# Substitutions in a minibinder against a Hadarchaeia metalloprotease

The target is a metalloprotease, possibly a single domain of it, from unclassified Candidatus Hadarchaeia.

Target sequence: MNLKLKRDGLRAIDGHALKNFPRECCGLLLGKFGKNVIEVEEVVEAENVLGSPVAFEVDAELVFKAIKRAEKSGLELVGIYHSHPNIAAYVSSRDSEIMKLWQGFAWLIVSAAKERVVERKAYMPKDGEIGELEIAVM

Starting binder, 67 residues: SAEELRREVLENFLDVLQILYDEIAAEAGGRLTGPEIFREAFRVLDSIISNGDEEALARLLREKAAR

Folding the sequences together gives this model.
């Protein structure tokens, strides 16, 4: 299964991660669920209300408003992203704890150094398991 | 007041949504995907907020506090 993003969307995610370095950033992926693809049409940057280099928590009211707006555009929430400043793009134990709400959604993690994103990994939690998604750039 | 409860629910939207998600998932017994459960939980919560249902808002905040 693929997570499909536009180049501009990926650039926005990378830029958001670098702007917030060394704090974790987070945001929403809006788009459409396909048969073997999750298509990202829009990226919404969120505020990490924790302001932490090792954890994130999305601005909850922003999530509500973003989903309402997406519905008007024929889009839906398809995933979330967050950054790992100076840490590899793996699923941490804290990430695993918040995955309950995110079953079947795309989960994009970007590993950032001070001046560049060093790797990106995508996951999909489903049925208590975490599968890796292939990232496809359009 | 209903307005105060609505405001508090919105400030804690994800935690409250998780409560509804868990309730719907349990009812579904494995018949729904995660995004389908999320969509229904969101629809229910949006309705509660939009209608200003004080009893439902208060219940959700009590359940949040108990976790």
């Amino acid at each position: 299964m693929n997570l499909k993003l536009k180049r501009d969307g990926l650039r926005a995610i990378d830029g958001h991660a670098l702007k917030n370095f060394p704090r974790e950033c987070c945001g929403l992926l809006l788009g459409k669920f396909g048969k073997n693809v999750i298509e990202v049409e829009e990226v919404v940057e969120a505020e990490n209300v924790l302001g932490s280099p090792v954890a994130f928590e999305v601005d909850a009211e922003l999530v509500f408003k973003a989903i309402k707006r997406a519905e008007k555009s024929g889009l839906e929430l398809v995933g979330i992203y967050h950054s790992h400043p100076n840490i590899a793009a793996y699923v941490s134990s804290r990430d695993s704890e918040i995955m309950k709400l995110w079953q079947g959604f795309a989960w994009l993690i970007v590993s950032a150094a001070k001046e560049r994103v060093v790797e990106r990994k995508a996951y999909m939690p489903k049925d208590g398991e975490i599968g890796e998604l292939e990232i496809a750039v359009m | 007041s209903a307005e105060e409860l609505r405001r508090e629910v919105l400030e804690n939207f994800l935690d409250v949504l998780q409560i509804l998600y868990d309730e719907i998932a349990a009812e579904a017994g494995g018949r729904l995907t995660g995004p389908e459960i999320f969509r229904e939980a969101f629809r229910v919560l949006d309705s509660i907020i939009s209608n200003g249902d004080e009893e439902a808002l208060a219940r959700l905040l009590r359940e949040k506090a108990a976790r």

The site comprises a target helix bearing A60, F64, I67 and K68, and neighboring surface around L77, L101 and F105. Binder helices 1 and 2 lie against it. All structures and outcomes here come from computation, not from measurement. Each variant is built on, and compared with, the best design so far, called the template.

## F13→R

Binder F13, on helix 1, rests against target A60 and F64. According to the prediction, the F13→R variant binds far worse than the template. Arginine reaches the same residues plus E61, but binder L10 loses target F64. A charged side chain probably covers this nonpolar patch poorly.

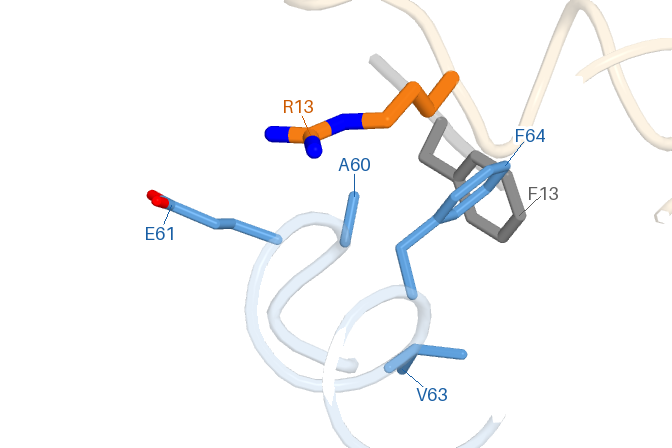
F13→R, with the old side chain gray, the new one orange, and target A60, E61, V63 and F64 blue. Only one of the repeated predictions is pictured each time, with dashes for its possible hydrogen bonds; some don't hold up in repeat predictions, and the text doesn't count them.

## F42→D

Binder F42, on helix 2, packs against target F64, I67 and K68. With F42→D, the binder is predicted to associate less readily. Aspartate forms a salt bridge with target K68 but sits near the like charge of E71. Repulsion and lost packing likely outweigh the new pairing.

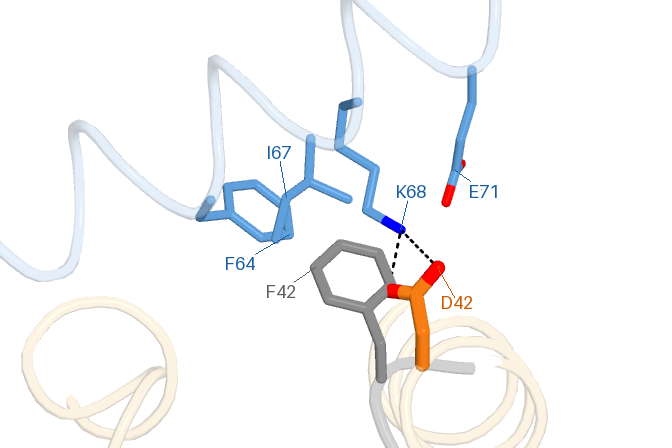
F42→D beside target F64, I67, K68 and E71.

## L10→F

Binder L10, on helix 1, touches target F64. L10→F yields a stronger predicted binder and becomes the template. The ring spans target A60, E61 and F64, and binder R6 gains a salt bridge to E61. A broader side chain seems to cover this helix more fully.

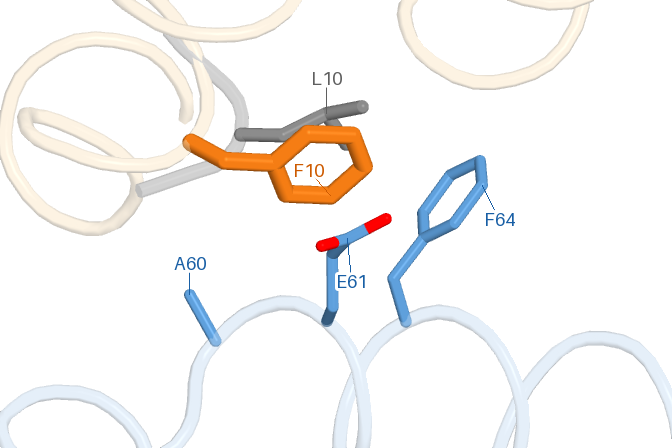
L10→F beside target A60, E61 and F64.

## F10→S, R39→V and S50→W

Binder F10 covers target A60, E61 and F64. On helix 2, R39 only grazes target E71 and E76, as S50 does K68. The variant combining F10→S, R39→V and S50→W is computed to bind worse. The binder shifts, with V39 meeting target I67, while S10 and W50 find no lasting partner. Losing the ring may matter, but the effects cannot be separated.

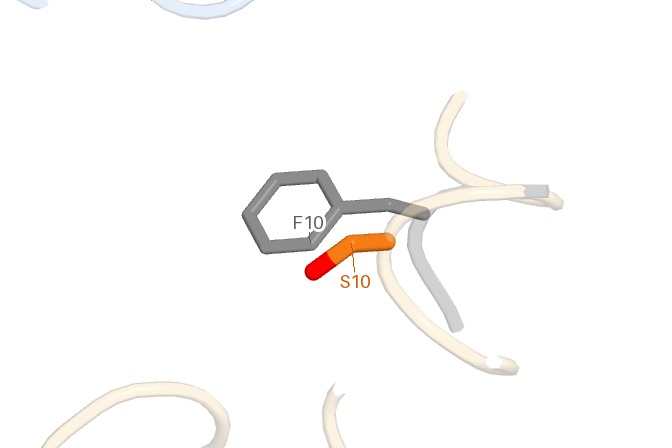
F10→S, with the old binder overlaid on the new pose and no target residue near enough to draw.

## F10→A

F10→A alone removes the binder ring lying over target A60, E61 and F64. The variant is expected to associate far less readily. Alanine makes no stable contact, and binder R6 loses its bridge to target E61. A methyl group is probably too short to reach.

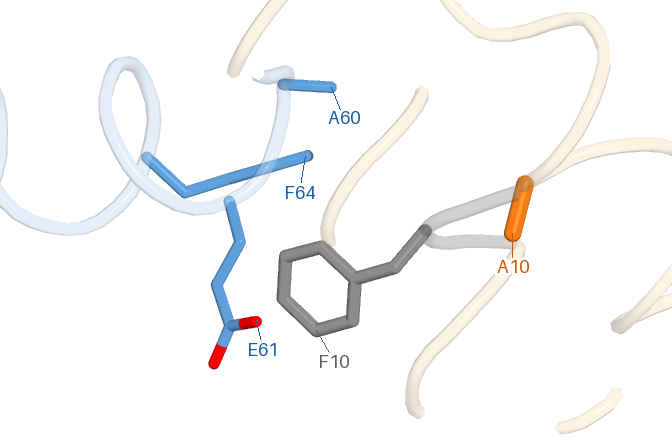
F10→A near target A60, E61 and F64.

## D46→I

Binder D46, on helix 2, touches target F64 and forms a salt bridge with K68. D46→I leaves a much weaker predicted binder. The variant cannot be placed reliably, so its contacts are unknown. Losing the charge partner for target K68 is a plausible cause.

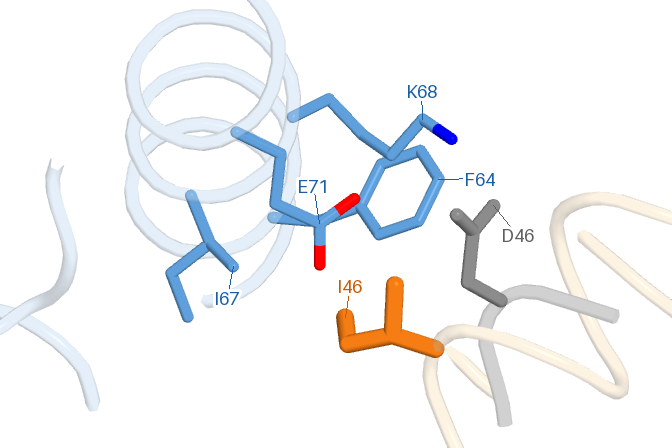
D46→I with target F64, I67, K68 and E71.

## I49→R

Binder I49, on helix 2, leans on target F64. The prediction has I49→R binding far worse than the template. Arginine still touches F64, but the binder's R6 and F10 lose target E61 and A60, respectively. A long, charged side chain here may unsettle the neighboring helix.

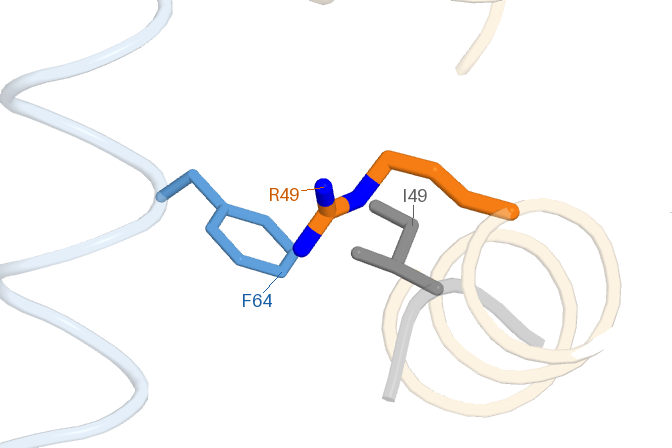
I49→R beside target F64.

## F42→E

F42→E replaces the binder ring that meets target F64, I67 and K68. The modelled variant associates far less readily, and no dependable arrangement emerges. Both acids fare poorly here, suggesting that nonpolar packing matters more than a charge partner for K68.

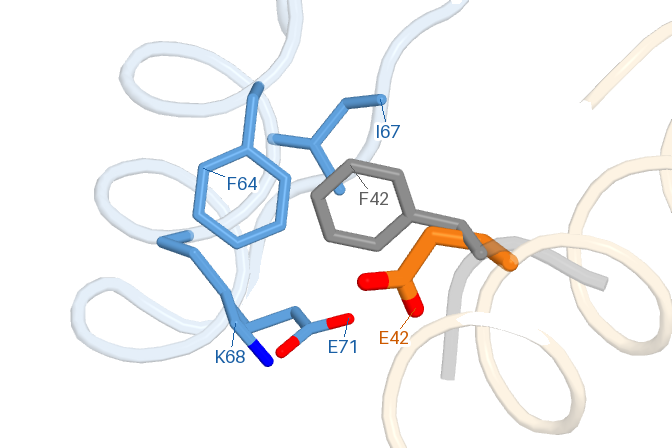
F42→E with target F64, I67, K68 and E71.

## L14→F

Binder L14, on helix 1, contacts target F56 and E57 in the template. L14→F strengthens predicted binding and is carried forward. Phenylalanine lies instead on target V58, A60 and V63, and binder Q18 regains a hydrogen bond to the backbone of target L101. A flat ring may fill this space better than leucine.

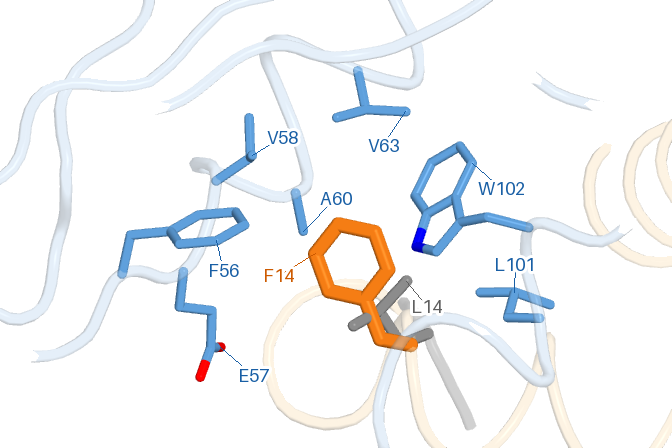
L14→F among target F56, E57, V58, A60 and V63.

## Q18→F, P35→F and R39→H

Binder Q18 hydrogen-bonds to the backbone of target L101. On helix 2, P35 nestles against target F33, G104 and F105, while R39 pairs with target E76. Together, Q18→F, P35→F and R39→H are predicted to make binding far worse. No trustworthy placement results. Lost polar bonds or crowding at position 35 could contribute, but neither is isolated.

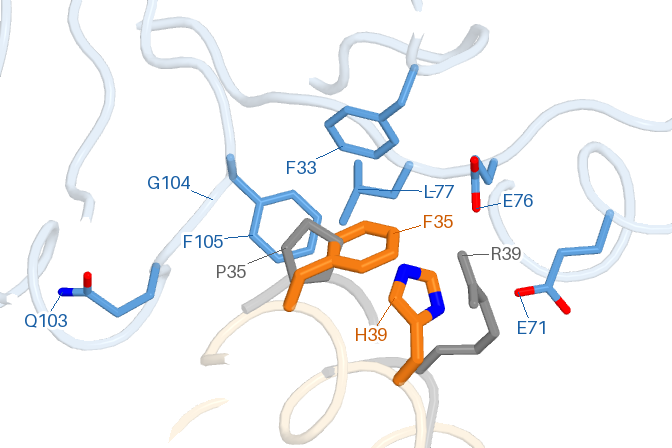
P35→F and R39→H with target F33, E76, G104 and F105.

## F10→L

F10→L restores the binder's starting residue where the ring covers target A60, E61 and F64. The variant is computed to associate far less readily. Leucine only brushes A60, and binder R6 again loses target E61. This supports the inference that position 10 needs the ring's reach.

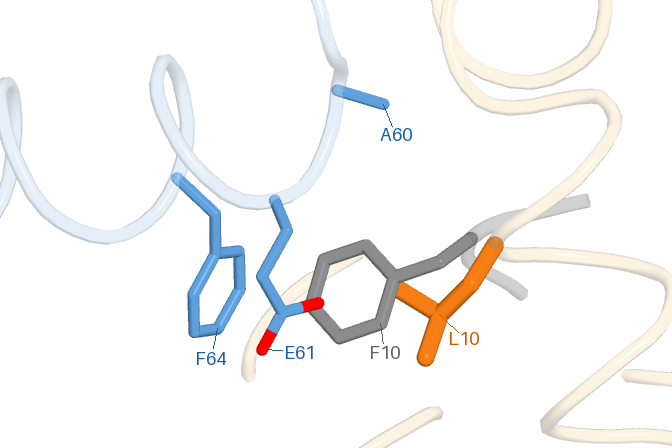
F10→L beside target A60, E61 and F64.

## Q18→K, V44→T and A56→G

Binder Q18, on helix 1, contacts target L101, whereas V44 on helix 2 and A56 on helix 3 have no persistent target partner. Q18→K, V44→T and A56→G give a stronger predicted binder, and all enter the template.

K18 loses the backbone hydrogen bond but lies along target L101 and W102. Binder L17, Y21 and F38 now contact W102 rather than L101, and binder R43 gains a salt bridge with target E71. T44 and G56 still make no lasting contact. Packing around the tryptophan may explain the gain, though no single substitution can be credited.

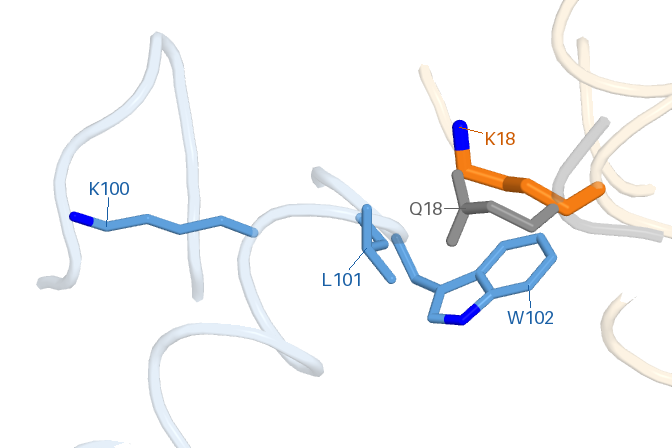
Q18→K beside target K100, L101 and W102.

## R6→K, F10→Q and D46→E

Binder R6 pairs with target E61, F10 covers target A60, E61 and F64, and D46 meets target F64 and K68. According to the prediction, the variant with R6→K, F10→Q and D46→E binds worse. E46 preserves aspartate's contacts, including the salt bridge, while K6 and Q10 disengage. This suggests, without proving, that the loss arises on helix 1.

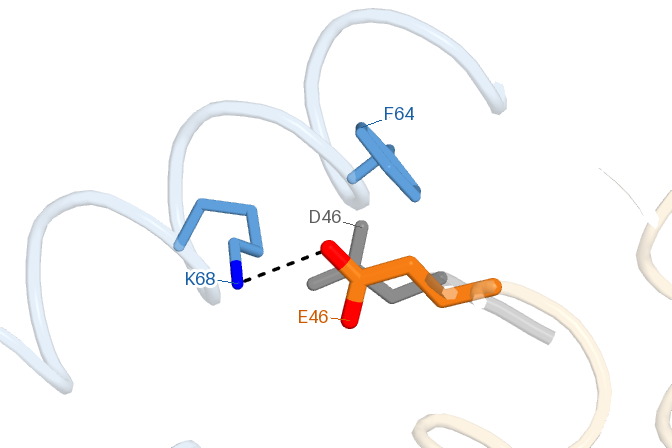
D46→E beside target F64 and K68.

## F14→N, K18→F and S50→D

Binder F14 touches target V58 and V63, K18 lies along target L101 and W102, and S50 hydrogen-bonds to target K68. With F14→N, K18→F and S50→D, the binder is expected to associate less readily. N14 moves to target F56 and E57, F18 keeps lysine's partners, and D50 forms a salt bridge with K68. Binder R6 also approaches the like charge of target K65. That repulsion or the missing ring at 14 may contribute, but the causes are entangled.

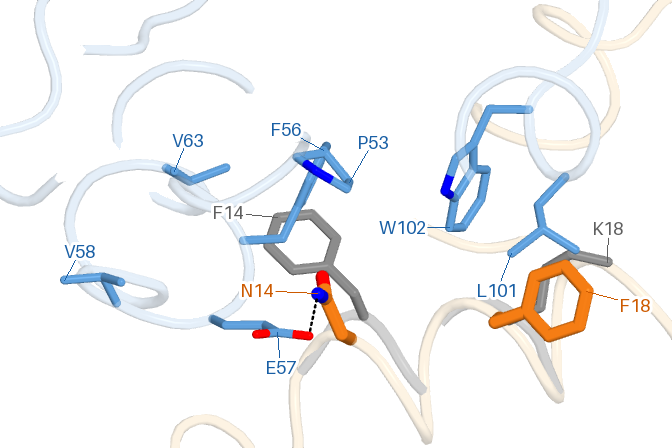
F14→N and K18→F among target F56, E57, V58, V63, L101 and W102.

## L17→A

Binder L17, on helix 1, presses against target W102. L17→A leaves a weaker predicted binder. Alanine only skims the tryptophan, so leucine's nonpolar bulk is probably useful.

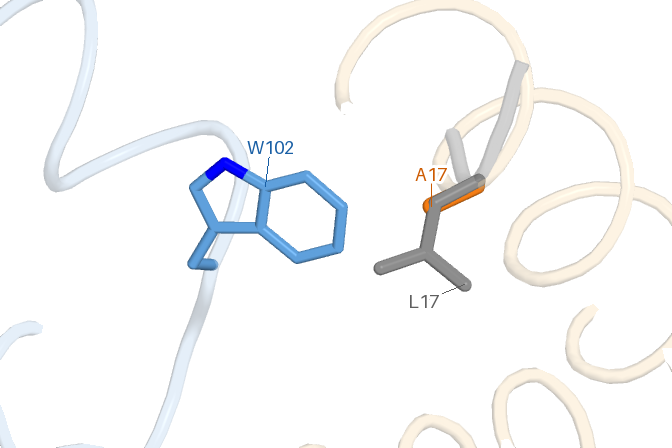
L17→A beside target W102.

## F14→H

Binder F14 rests on target V58 and V63. The F14→H variant is predicted to bind about as well as the template, which stays unchanged. Histidine contacts target F56, E57 and W102, hydrogen-bonding to the last. These interactions may offset the lost nonpolar packing.

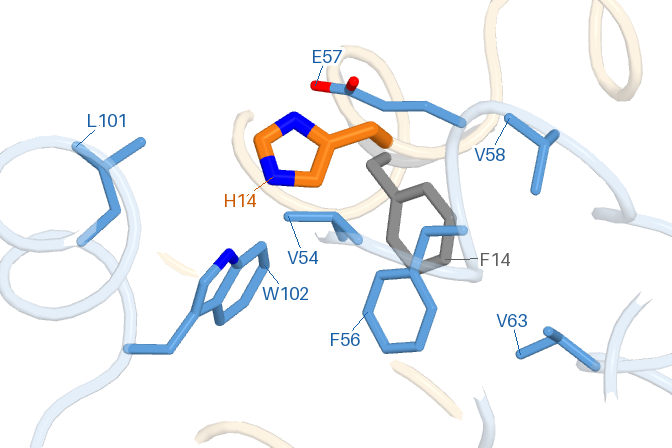
F14→H among target F56, E57, V58, V63 and W102.

## The resulting design and the target's preferences

The best design carries L10→F, L14→F, Q18→K, V44→T and A56→G. It is predicted to bind far better than the start, with a confidently modelled interface.

Final sequence: SAEELRREVFENFFDVLKILYDEIAAEAGGRLTGPEIFREAFRTLDSIISNGDEEGLARLLREKAAR

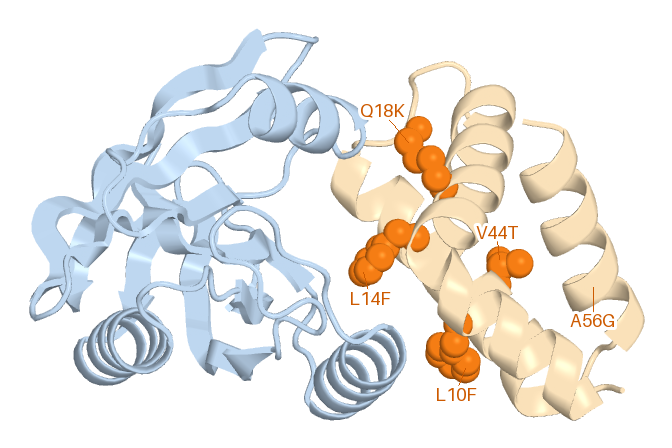
The final complex, with the target pale blue, the binder pale orange, and side chains that differ from the start as orange spheres.

The predictions favor broad nonpolar cover around target F64, supplied by binder F10, F13, F42 and I49. At binder position 14 they favor a ring, either phenylalanine or histidine. Target W102 suits leucine's bulk at position 17, accompanied by binder K18, Y21 and F38, while binder P35 sits against target F33, G104 and F105. The roles of these last four binder residues are inferred from contacts, without individual tests.

Around this core, the favored design pairs binder R6, R39 and R43 with target E61, E76 and E71, respectively, and an acid at position 46 with target K68. The predictions argue against smaller side chains at binder positions 10 and 17, arginine at 13 or 49, acids at 42, and isoleucine at 46.